# Editing an antibody against RimM

The target is ribosome maturation factor RimM from a Dehalococcoidia bacterium: MTRSERTQAPVTIPDDHVVVGVIIGAWGLRGDVKVQAHSDYPDRFAPGSSVYLDNERCDILRVHGHKVGYVVGLDGVPDRTSAELLRGKTLTVPASELPSLDDDTFFYFDIIDMAVRTTSGESLGRIEEILSSGGNDVYIVRGAGKEVLIPAARDYINEVDVESGVMTVSLPEGYLD

The starting antibody Fv, numbered sequentially along each chain, is: VH: QVQLQQPGTDLVKPGASVKLSCKASGYTFTYYDIHWVKQRPGQGLEWIGNIFPLFGITNQNEKFKNKATLTVDKSSSTAYMHLSSLTSEDSAVYYCAIDEDPLEYWGQGTTLTVSS VL: DIVMTQSQKFMSTSVGDRVSVTCKASQNLYDDAAWYQQKPGQSPKALIYSASSRQSGVPDRFTGSGSGTDFTLTISDVQSEDLTEYFCEQDFQFPFTFGGGTKLEIK

Co-folded model of the target and the binder:
């Protein structure tokens, strides 16, 4: 897979989006898809919600539970043949649409250079930059090999300990891949 | 471990209604559809419907559309099936089950007897 | 509704034998079929999902095969506890439907 084969390549996720699910197959004949969820937000796949597929907005029409996540009906996917073409594709949302942290909780100088760890104790590095773009701020974490972008949102931020200089985050399965 | 607790028996008169319960434990209640299945003596299994507790969304076998109503109580992790206008044809064992593909965890069933 | 047909209601077999229980769907299910075992007085127990995947804890002697409309549960080296009833099921679309069942009996 190369950049010169763009028509056959996976769609690149926008920098300001996060993955909330992966389509793993079709269900039934009406165009429903099985989705492995990568989000703990309870209303992510509620009927009437929107997600992005191939960087295009897609309304969720139907949902029911499934062993690995959800079965969802997506606007613009009318039959099983169409649904089968979506296998392996990701569903994303803008990071700005995640539930935010309260604005008056932390100062910039308290957050910069904090150590960031997962809830399992894995170190992700330190906060080197904070991006502001009209929605949630995004923390840029570096120093443990890979740059990690973490939205300042309740889905991701478990605890902020200003005195010890440690931020604990809860990341969806597969977020760091 | 996943458990679905159902009362063992219920005896009711024709024309009455009954509310069967299925109390869940050992997993996150809101994430899995709860299915209801009917089995009459010496007969096969018949899917009644399901309910997705997270959103309260139901899918129901048209055969039972006017017979059964499915609800949940999230605070007690309990699913309910209300059966109305009972007749002898409603005498059966009623199971709740979760985790489709396949229905992996089953309650022990409630034996409902409709008798004059 | 998708009709699931188990044409043999009863099958005679002996401990140690190999037996195959069949199920035919009224339309293409791809691989969205399951098999359940039910002992008298007990709730159903899942054996096979997605036509051929064995549920955790199910002995290796239970094998699912088939796709489309024709599905088979094969029990190799039949044990005495296997002499009970088996149901196929489709979970391809609502309403889910079950086969009529096949009872394995001592020859």
């Amino acid at each position: 897979m190369t950049r010169s084969e763009r028509t056959q390549a996976p769609v690149t996720i926008p920098d300001d989006h996060v993955v909330v699910g992966v389509i793993i197959g079709a269900w039934g004949l009406r165009g429903d898809v099985k989705v492995q969820a990568h989000s703990d937000y309870p209303d992510r796949f509620a009927p009437g919600s929107s997600v992005y597929l191939d960087n295009e907005r897609c309304d969720i029409l139907r949902v029911h539970g499934h062993k690995v996540g959800y079965v969802v009906g997506l606007d613009g996917v009318p039959d099983r043949t169409s649904a089968e073409l979506l296998r392996g594709k990701t569903l994303t949302v803008p990071a700005s649409e995640l539930p935010s942290l309260d604005d008056d909780t932390f100062f910039y100088f308290d957050i910069i250079d904090m150590a960031v760890r997962t809830t399992s104790g894995e170190s992700l590095g330190r906060i080197e930059e904070i991006l502001s773009s009209g929605g949630n701020d995004v923390y840029i974490v570096r120093g443990a090999g890979k740059e990690v972008l973490i939205p300042a949102a309740r889905d991701y931020i478990n605890e902020v300990d200003v005195e010890s200089g440690v931020m604990t985050v809860s990341l969806p399965e597969g977020y760091l891949d | 471990q996943v458990q679905l607790q159902q009362p063992g028996t219920d005896l009711v008169k024709p024309g009455a209604s009954v509310k069967l319960s299925c109390k869940a434990s050992g997993y996150t209640f809101t994430y899995y559809d709860i299915h209801w299945v009917k089995q009459r003596p010496g007969q096969g299994l018949e899917w009644i419907g399901n309910i997705f507790p997270l959103f309260g969304i139901t899918n129901q076998n048209e055969k039972f559309k006017n017979k059964a109503t499915l609800t949940v109580d999230k605070s007690s992790s309990t699913a309910y099936m209300h059966l109305s206008s009972l007749t002898s044809e409603d005498s059966a064992v009623y199971y709740c089950a979760i985790d489709e593909d396949p229905l992996e965890y089953w309650g022990q069933g409630t034996t409902l007897t409709v008798s004059s | 509704d998708i009709v699931m047909t188990q044409s043999q209601k009863f099958m005679s077999t002996s401990v140690g034998d190999r037996v195959s229980v069949t199920c035919k769907a009224s339309q293409n299910l791809y691989d969205d079929a399951a098999w359940y075992q039910q002992k008298p007085g007990q709730s159903p127990k899942a054996l096979i999902y997605s036509a051929s995947s064995r549920q955790s804890g199910v002995p290796d002697r239970f094998t699912g095969s088939g796709s489309g409309t024709d599905f088979t549960l094969t029990i190799s080296d039949v044990q005495s506890e296997d002499l009970t009833e088996y149901f196929c099921e489709q979970d391809f679309q609502f309403p889910f439907t079950f086969g009529g069942g096949t009872k394995l009996e001592i020859k």

All structures and binding effects here are computed, not measured.

## Light F92P + F94M

Q: The starting antibody is our first template. In CDR-L3, light F92 contacts target G28, L29 and R80, with a backbone hydrogen bond to G28, while light F94 meets target W27 and H64. What do proline and methionine do?

A: The pair is predicted to be harmless, and the template stays. P92 trades the old contacts for target W27, while M94 keeps both partners. New CDR-H3 hydrogen bonds to target H66 and K67 may compensate.

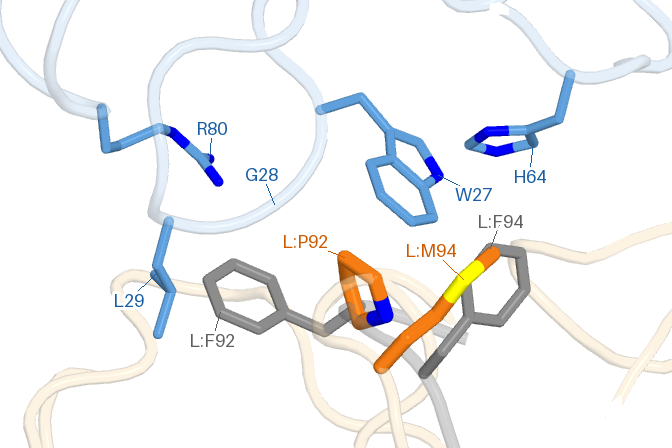
Light F92P + F94M near target W27, G28, L29, H64 and R80, with old side chains gray, new ones orange and target residues blue. Dashes in these pictures mark polar contacts in a single prediction; a bond that most other predictions lack is treated as absent in the text.

## Heavy I57Y + D101L

Q: Heavy I57 in CDR-H2 rests against target P47, and heavy D101 in CDR-H3 grazes target H66 and K67. Do larger side chains help?

A: They are predicted to be harmful and are dropped. Y57 keeps P47 and L101 meets H66, but heavy F52 loses target H64, perhaps displaced by the added bulk.

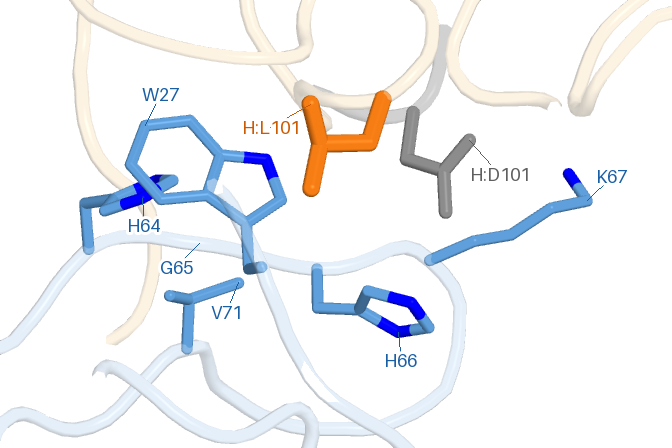
Heavy D101L near target H66 and K67, with the old binder laid onto the new pose.

## Heavy D33Y + light F94Y

Q: Heavy D33 in CDR-H1 lies against target H64 and G65, hydrogen-bonding to G65's backbone. Light F94 touches target W27 and H64. Can both become tyrosine?

A: This is predicted to be very harmful and is discarded. No reliable binding arrangement emerges. A ring may not fit where the small aspartate sat, though neither edit is isolated.

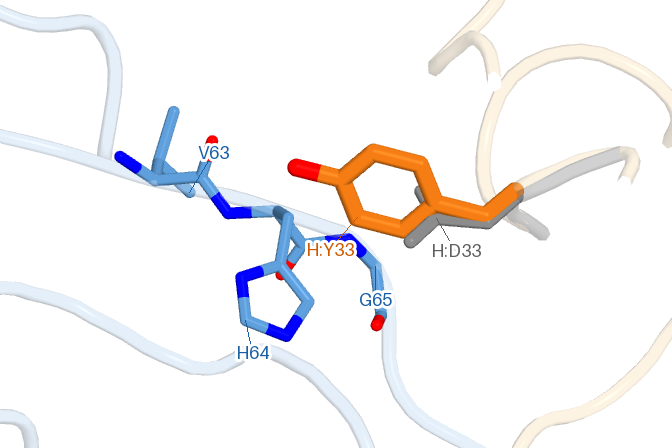
Heavy D33Y near target V63, H64 and G65, laid onto the earlier pose.

## Heavy F55R + light D91F

Q: Heavy F55 in CDR-H2 covers target F45, A46 and V63. Light D91 in CDR-L3 makes a backbone hydrogen bond to target W27. What if ring and charge trade places?

A: The exchange is predicted to be very harmful, so the template stands. The antibody's placement becomes uncertain. Arginine probably suits that nonpolar patch poorly, and F91 may add crowding.

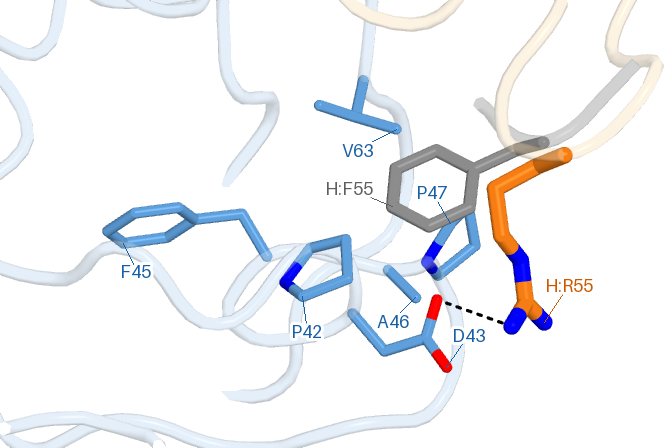
Heavy F55R near target F45, A46 and V63.

## Heavy D99S + E100Q

Q: In CDR-H3, heavy D99 contacts target K67, while heavy E100 hydrogen-bonds to target H64 and touches H66. Do their charges matter?

A: Removing both is predicted to be harmless, and the template is unchanged. S99 only brushes K67, but Q100 keeps the H64 bond, suggesting that a neutral amide suffices.

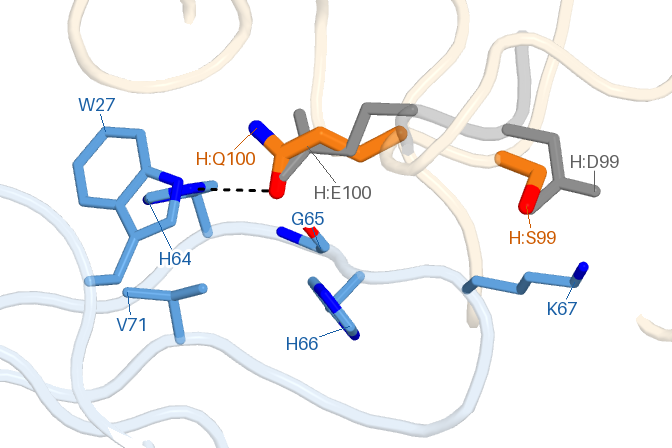
Heavy D99S + E100Q near target H64, H66 and K67.

## Heavy D33G + E100D + light Y30L + F92W

Q: Heavy D33 and E100 grip target H64 to H66. Light Y30 in CDR-L1 meets target R80, and light F92 meets G28, L29 and R80. Can all four change size?

A: The design is predicted to be very harmful and is set aside. With no dependable pose, the cause is unclear, though G33 cannot make aspartate's side-chain hydrogen bond.

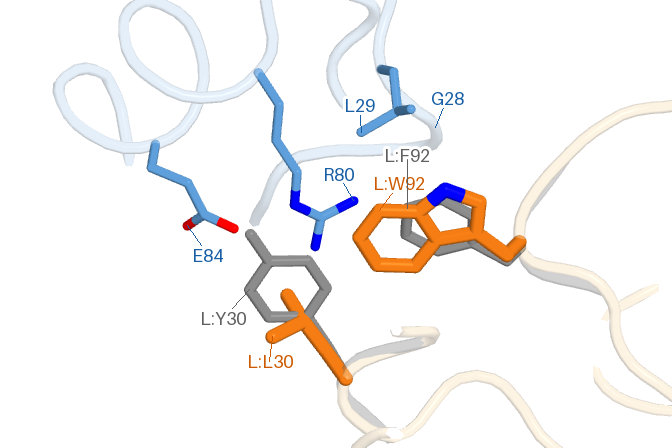
Light Y30L + F92W near target G28, L29 and R80, laid onto the earlier pose.

## Heavy F52K + F55Y + D99E + light Y30H

Q: Heavy F52 in CDR-H2 touches target H64, G65 and Y70. Heavy F55 covers the F45 patch, heavy D99 meets target K67, and light Y30 meets target R80. Is more polarity welcome?

A: The set is predicted to be very harmful and is not kept. The complex is too uncertain to read, but burying lysine at heavy 52 could be costly.

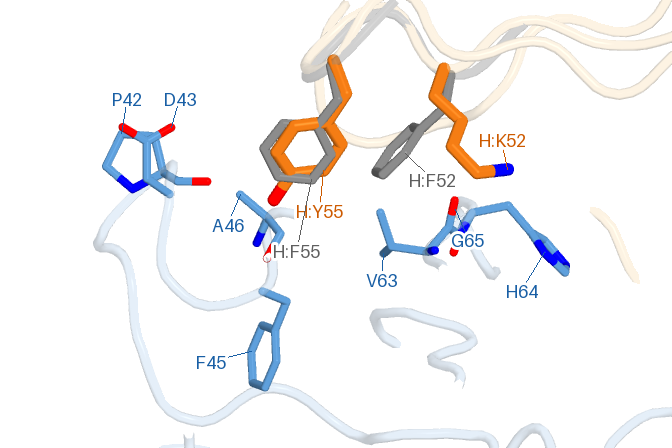
Heavy F52K + F55Y near target F45, V63 and H64, laid onto the earlier pose.

## Heavy F52L + light D91E + F92Y + F96G

Q: Heavy F52 touches target H64, G65 and Y70. In CDR-L3, light D91 and F96 contact target W27, and light F92 contacts G28, L29 and R80. How does this combination fare?

A: It is predicted to be very harmful, and the template remains. No trustworthy pose results. One possibility is that G96 leaves W27 without its supporting ring.

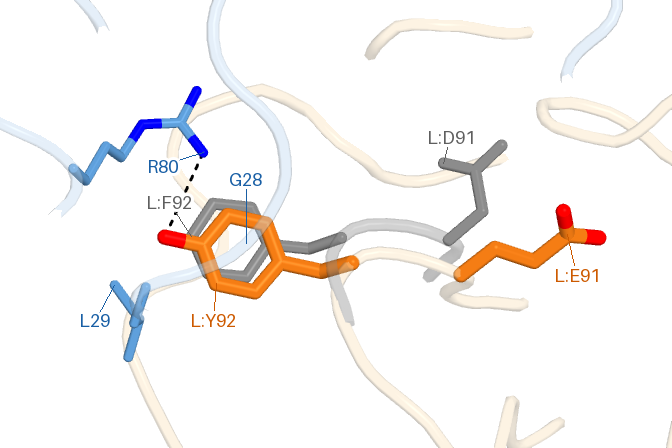
Light D91E + F92Y near target G28, L29 and R80.

## Heavy F52L + I57V

Q: Heavy F52 lies against target H64, G65 and Y70, and heavy I57 against P47. What happens when both shrink?

A: The pair is predicted to be helpful and becomes the template. L52 keeps H64 and Y70, V57 keeps P47, and heavy D101 settles against target H66. Smaller nonpolar groups may seat more easily. F52L alone therefore seems unlikely to explain the previous design's setback.

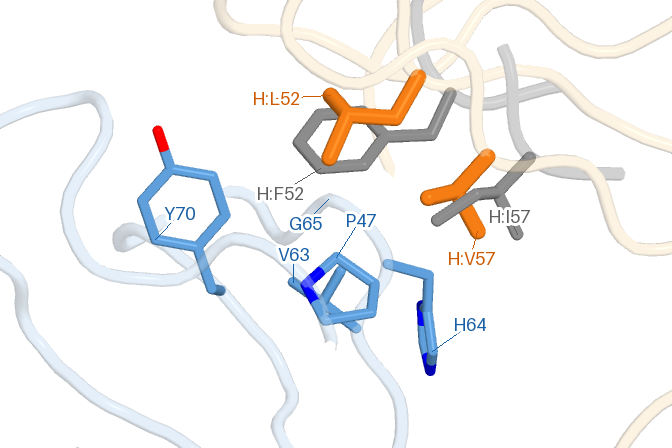
Heavy F52L + I57V near target P47, H64, G65 and Y70.

## Heavy E100T + light F92L

Q: Heavy E100 hydrogen-bonds to target H64 and touches H66. Light F92 contacts target G28 and L29, bonding backbone to backbone with G28. Will shorter residues serve?

A: They are predicted to be harmful and are left behind. T100, apparently too short for the histidines, only skims target K67. L92 keeps both neighbors, but its backbone bond disappears, as does light D91's bond to target W27.

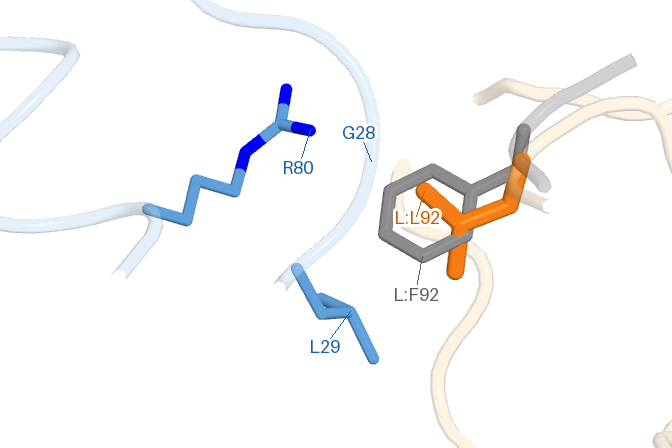
Light F92L near target G28, L29 and R80.

## Light Y49D + F92L

Q: Light Y49, in the framework, grazes target K67, and light F92 holds target G28 and L29. What does leucine do with this partner edit?

A: This pairing is predicted to be harmless, leaving the template in place. D49 still only grazes K67. L92 keeps the G28 bond, although light D91 again loses its W27 bond. The comparison points to heavy E100T as the previous design's likelier problem.

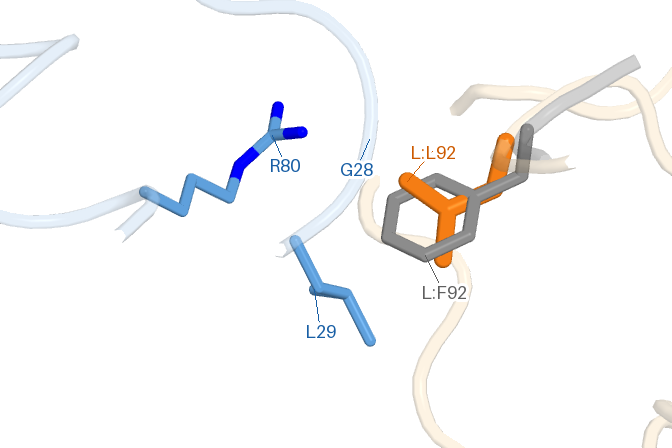
Light F92L beside target G28, L29 and R80.

## Heavy L103E + light Q93E

Q: Heavy L103 in CDR-H3 has no lasting target contact, and light Q93 in CDR-L3 just brushes target W27. Can acids here matter?

A: Together they are predicted to be helpful, giving a new template. Neither gains a contact, but heavy D99 forms a salt bridge with target K67, heavy D101 moves from target H66 to V68, and heavy Y31 makes a backbone hydrogen bond to target Y70. Heavy E100 loses its H64 bond. The benefit seems indirect, perhaps from loop repositioning or added negative charge.

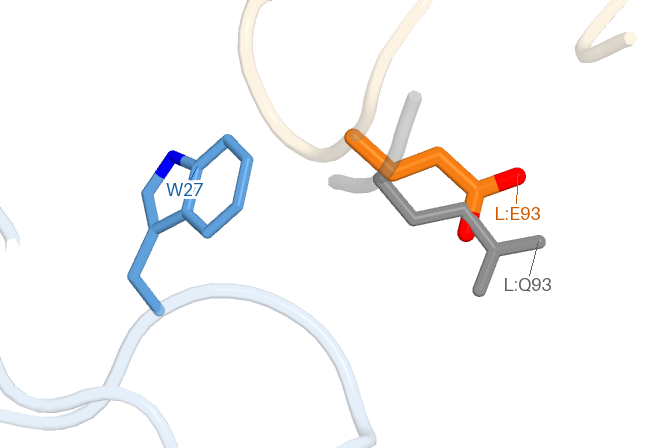
Light Q93E near target W27.

## Heavy Y31F + N59T

Q: Heavy Y31 in CDR-H1 touches target P42 and makes that backbone bond to Y70. Heavy N59 in CDR-H2 skims target H64. Are these modest changes tolerated?

A: They are predicted to be harmful and are not adopted. F31 keeps both interactions, and T59 loses only a faint one, so the contacts do not explain the result.

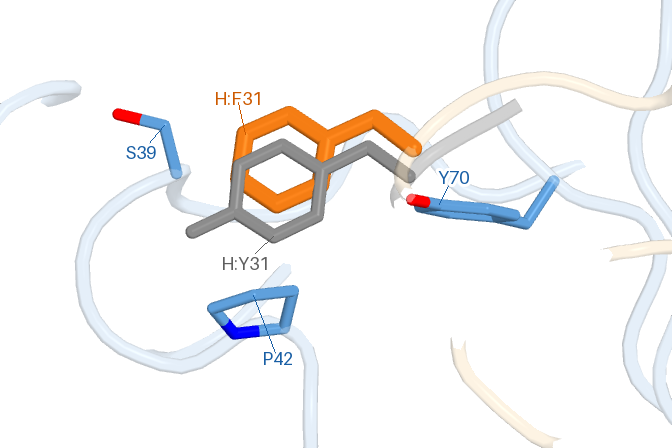
Heavy Y31F near target S39, P42 and Y70.

## Heavy L54I + G56D + D99N + D101N

Q: In CDR-H2, heavy L54 touches target P42 and D43, while heavy G56 has no steady partner. Heavy D99 salt-bridges target K67, and heavy D101 touches target V68 and hydrogen-bonds to G69's backbone. What follows from changing all four?

A: The set is predicted to be helpful and is carried forward. I54 and N101 preserve their contacts, D56 makes none, and N99 touches K67 without the salt bridge. Heavy F55 trades target P47 for Y70, heavy V57 gains target V63, and heavy D33 loses its G65 bond. Snugger CDR-H2 packing may contribute, but no edit can be credited alone.

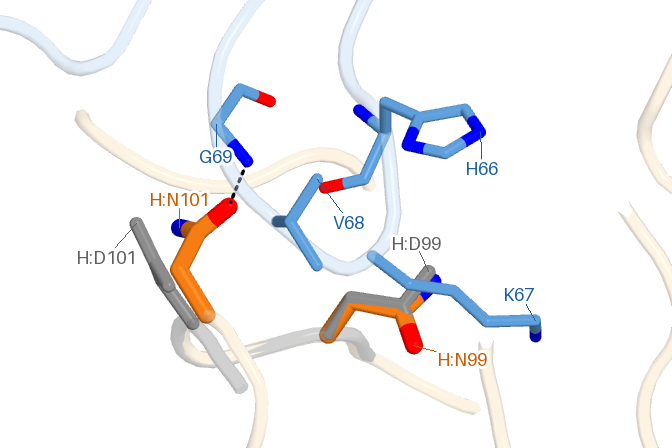
Heavy D99N + D101N near target K67, V68 and G69, with the old binder laid onto the new pose.

## The resulting antibody

The best design carries heavy F52L + L54I + G56D + I57V + D99N + D101N + L103E and light Q93E, and is predicted to be a large improvement on the start.

Its sequence is: VH: QVQLQQPGTDLVKPGASVKLSCKASGYTFTYYDIHWVKQRPGQGLEWIGNILPIFDVTNQNEKFKNKATLTVDKSSSTAYMHLSSLTSEDSAVYYCAINENPEEYWGQGTTLTVSS VL: DIVMTQSQKFMSTSVGDRVSVTCKASQNLYDDAAWYQQKPGQSPKALIYSASSRQSGVPDRFTGSGSGTDFTLTISDVQSEDLTEYFCEQDFEFPFTFGGGTKLEIK

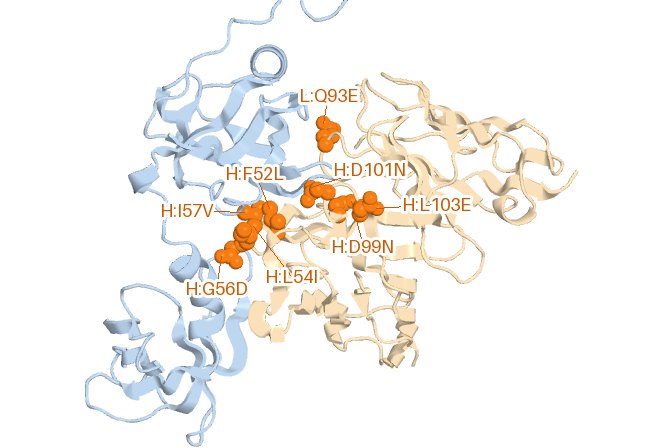
The final complex, with the target pale blue, the binder pale orange and changed side chains as orange spheres.

## What RimM wants from a binder

The predictions favor nonpolar coverage of target P42, F45, A46, P47, V63 and Y70, with aliphatic residues at heavy 52, 54 and 57, phenylalanine at heavy 55 and tyrosine at heavy 31. Light F94 and F96 support target W27, while light 92 tolerates some variation.

The target's lysines draw acids: K67 pairs with heavy E104 and light E89, and K34 with light D32. Heavy 99 and 101 can be neutral amides.

The predictions discourage replacing heavy D33, adding bulk at heavy 57, placing positive charge at heavy 52 or 55, shortening heavy 100 and removing the light F96 ring. Each warning is tentative, because these edits were only tried alongside others.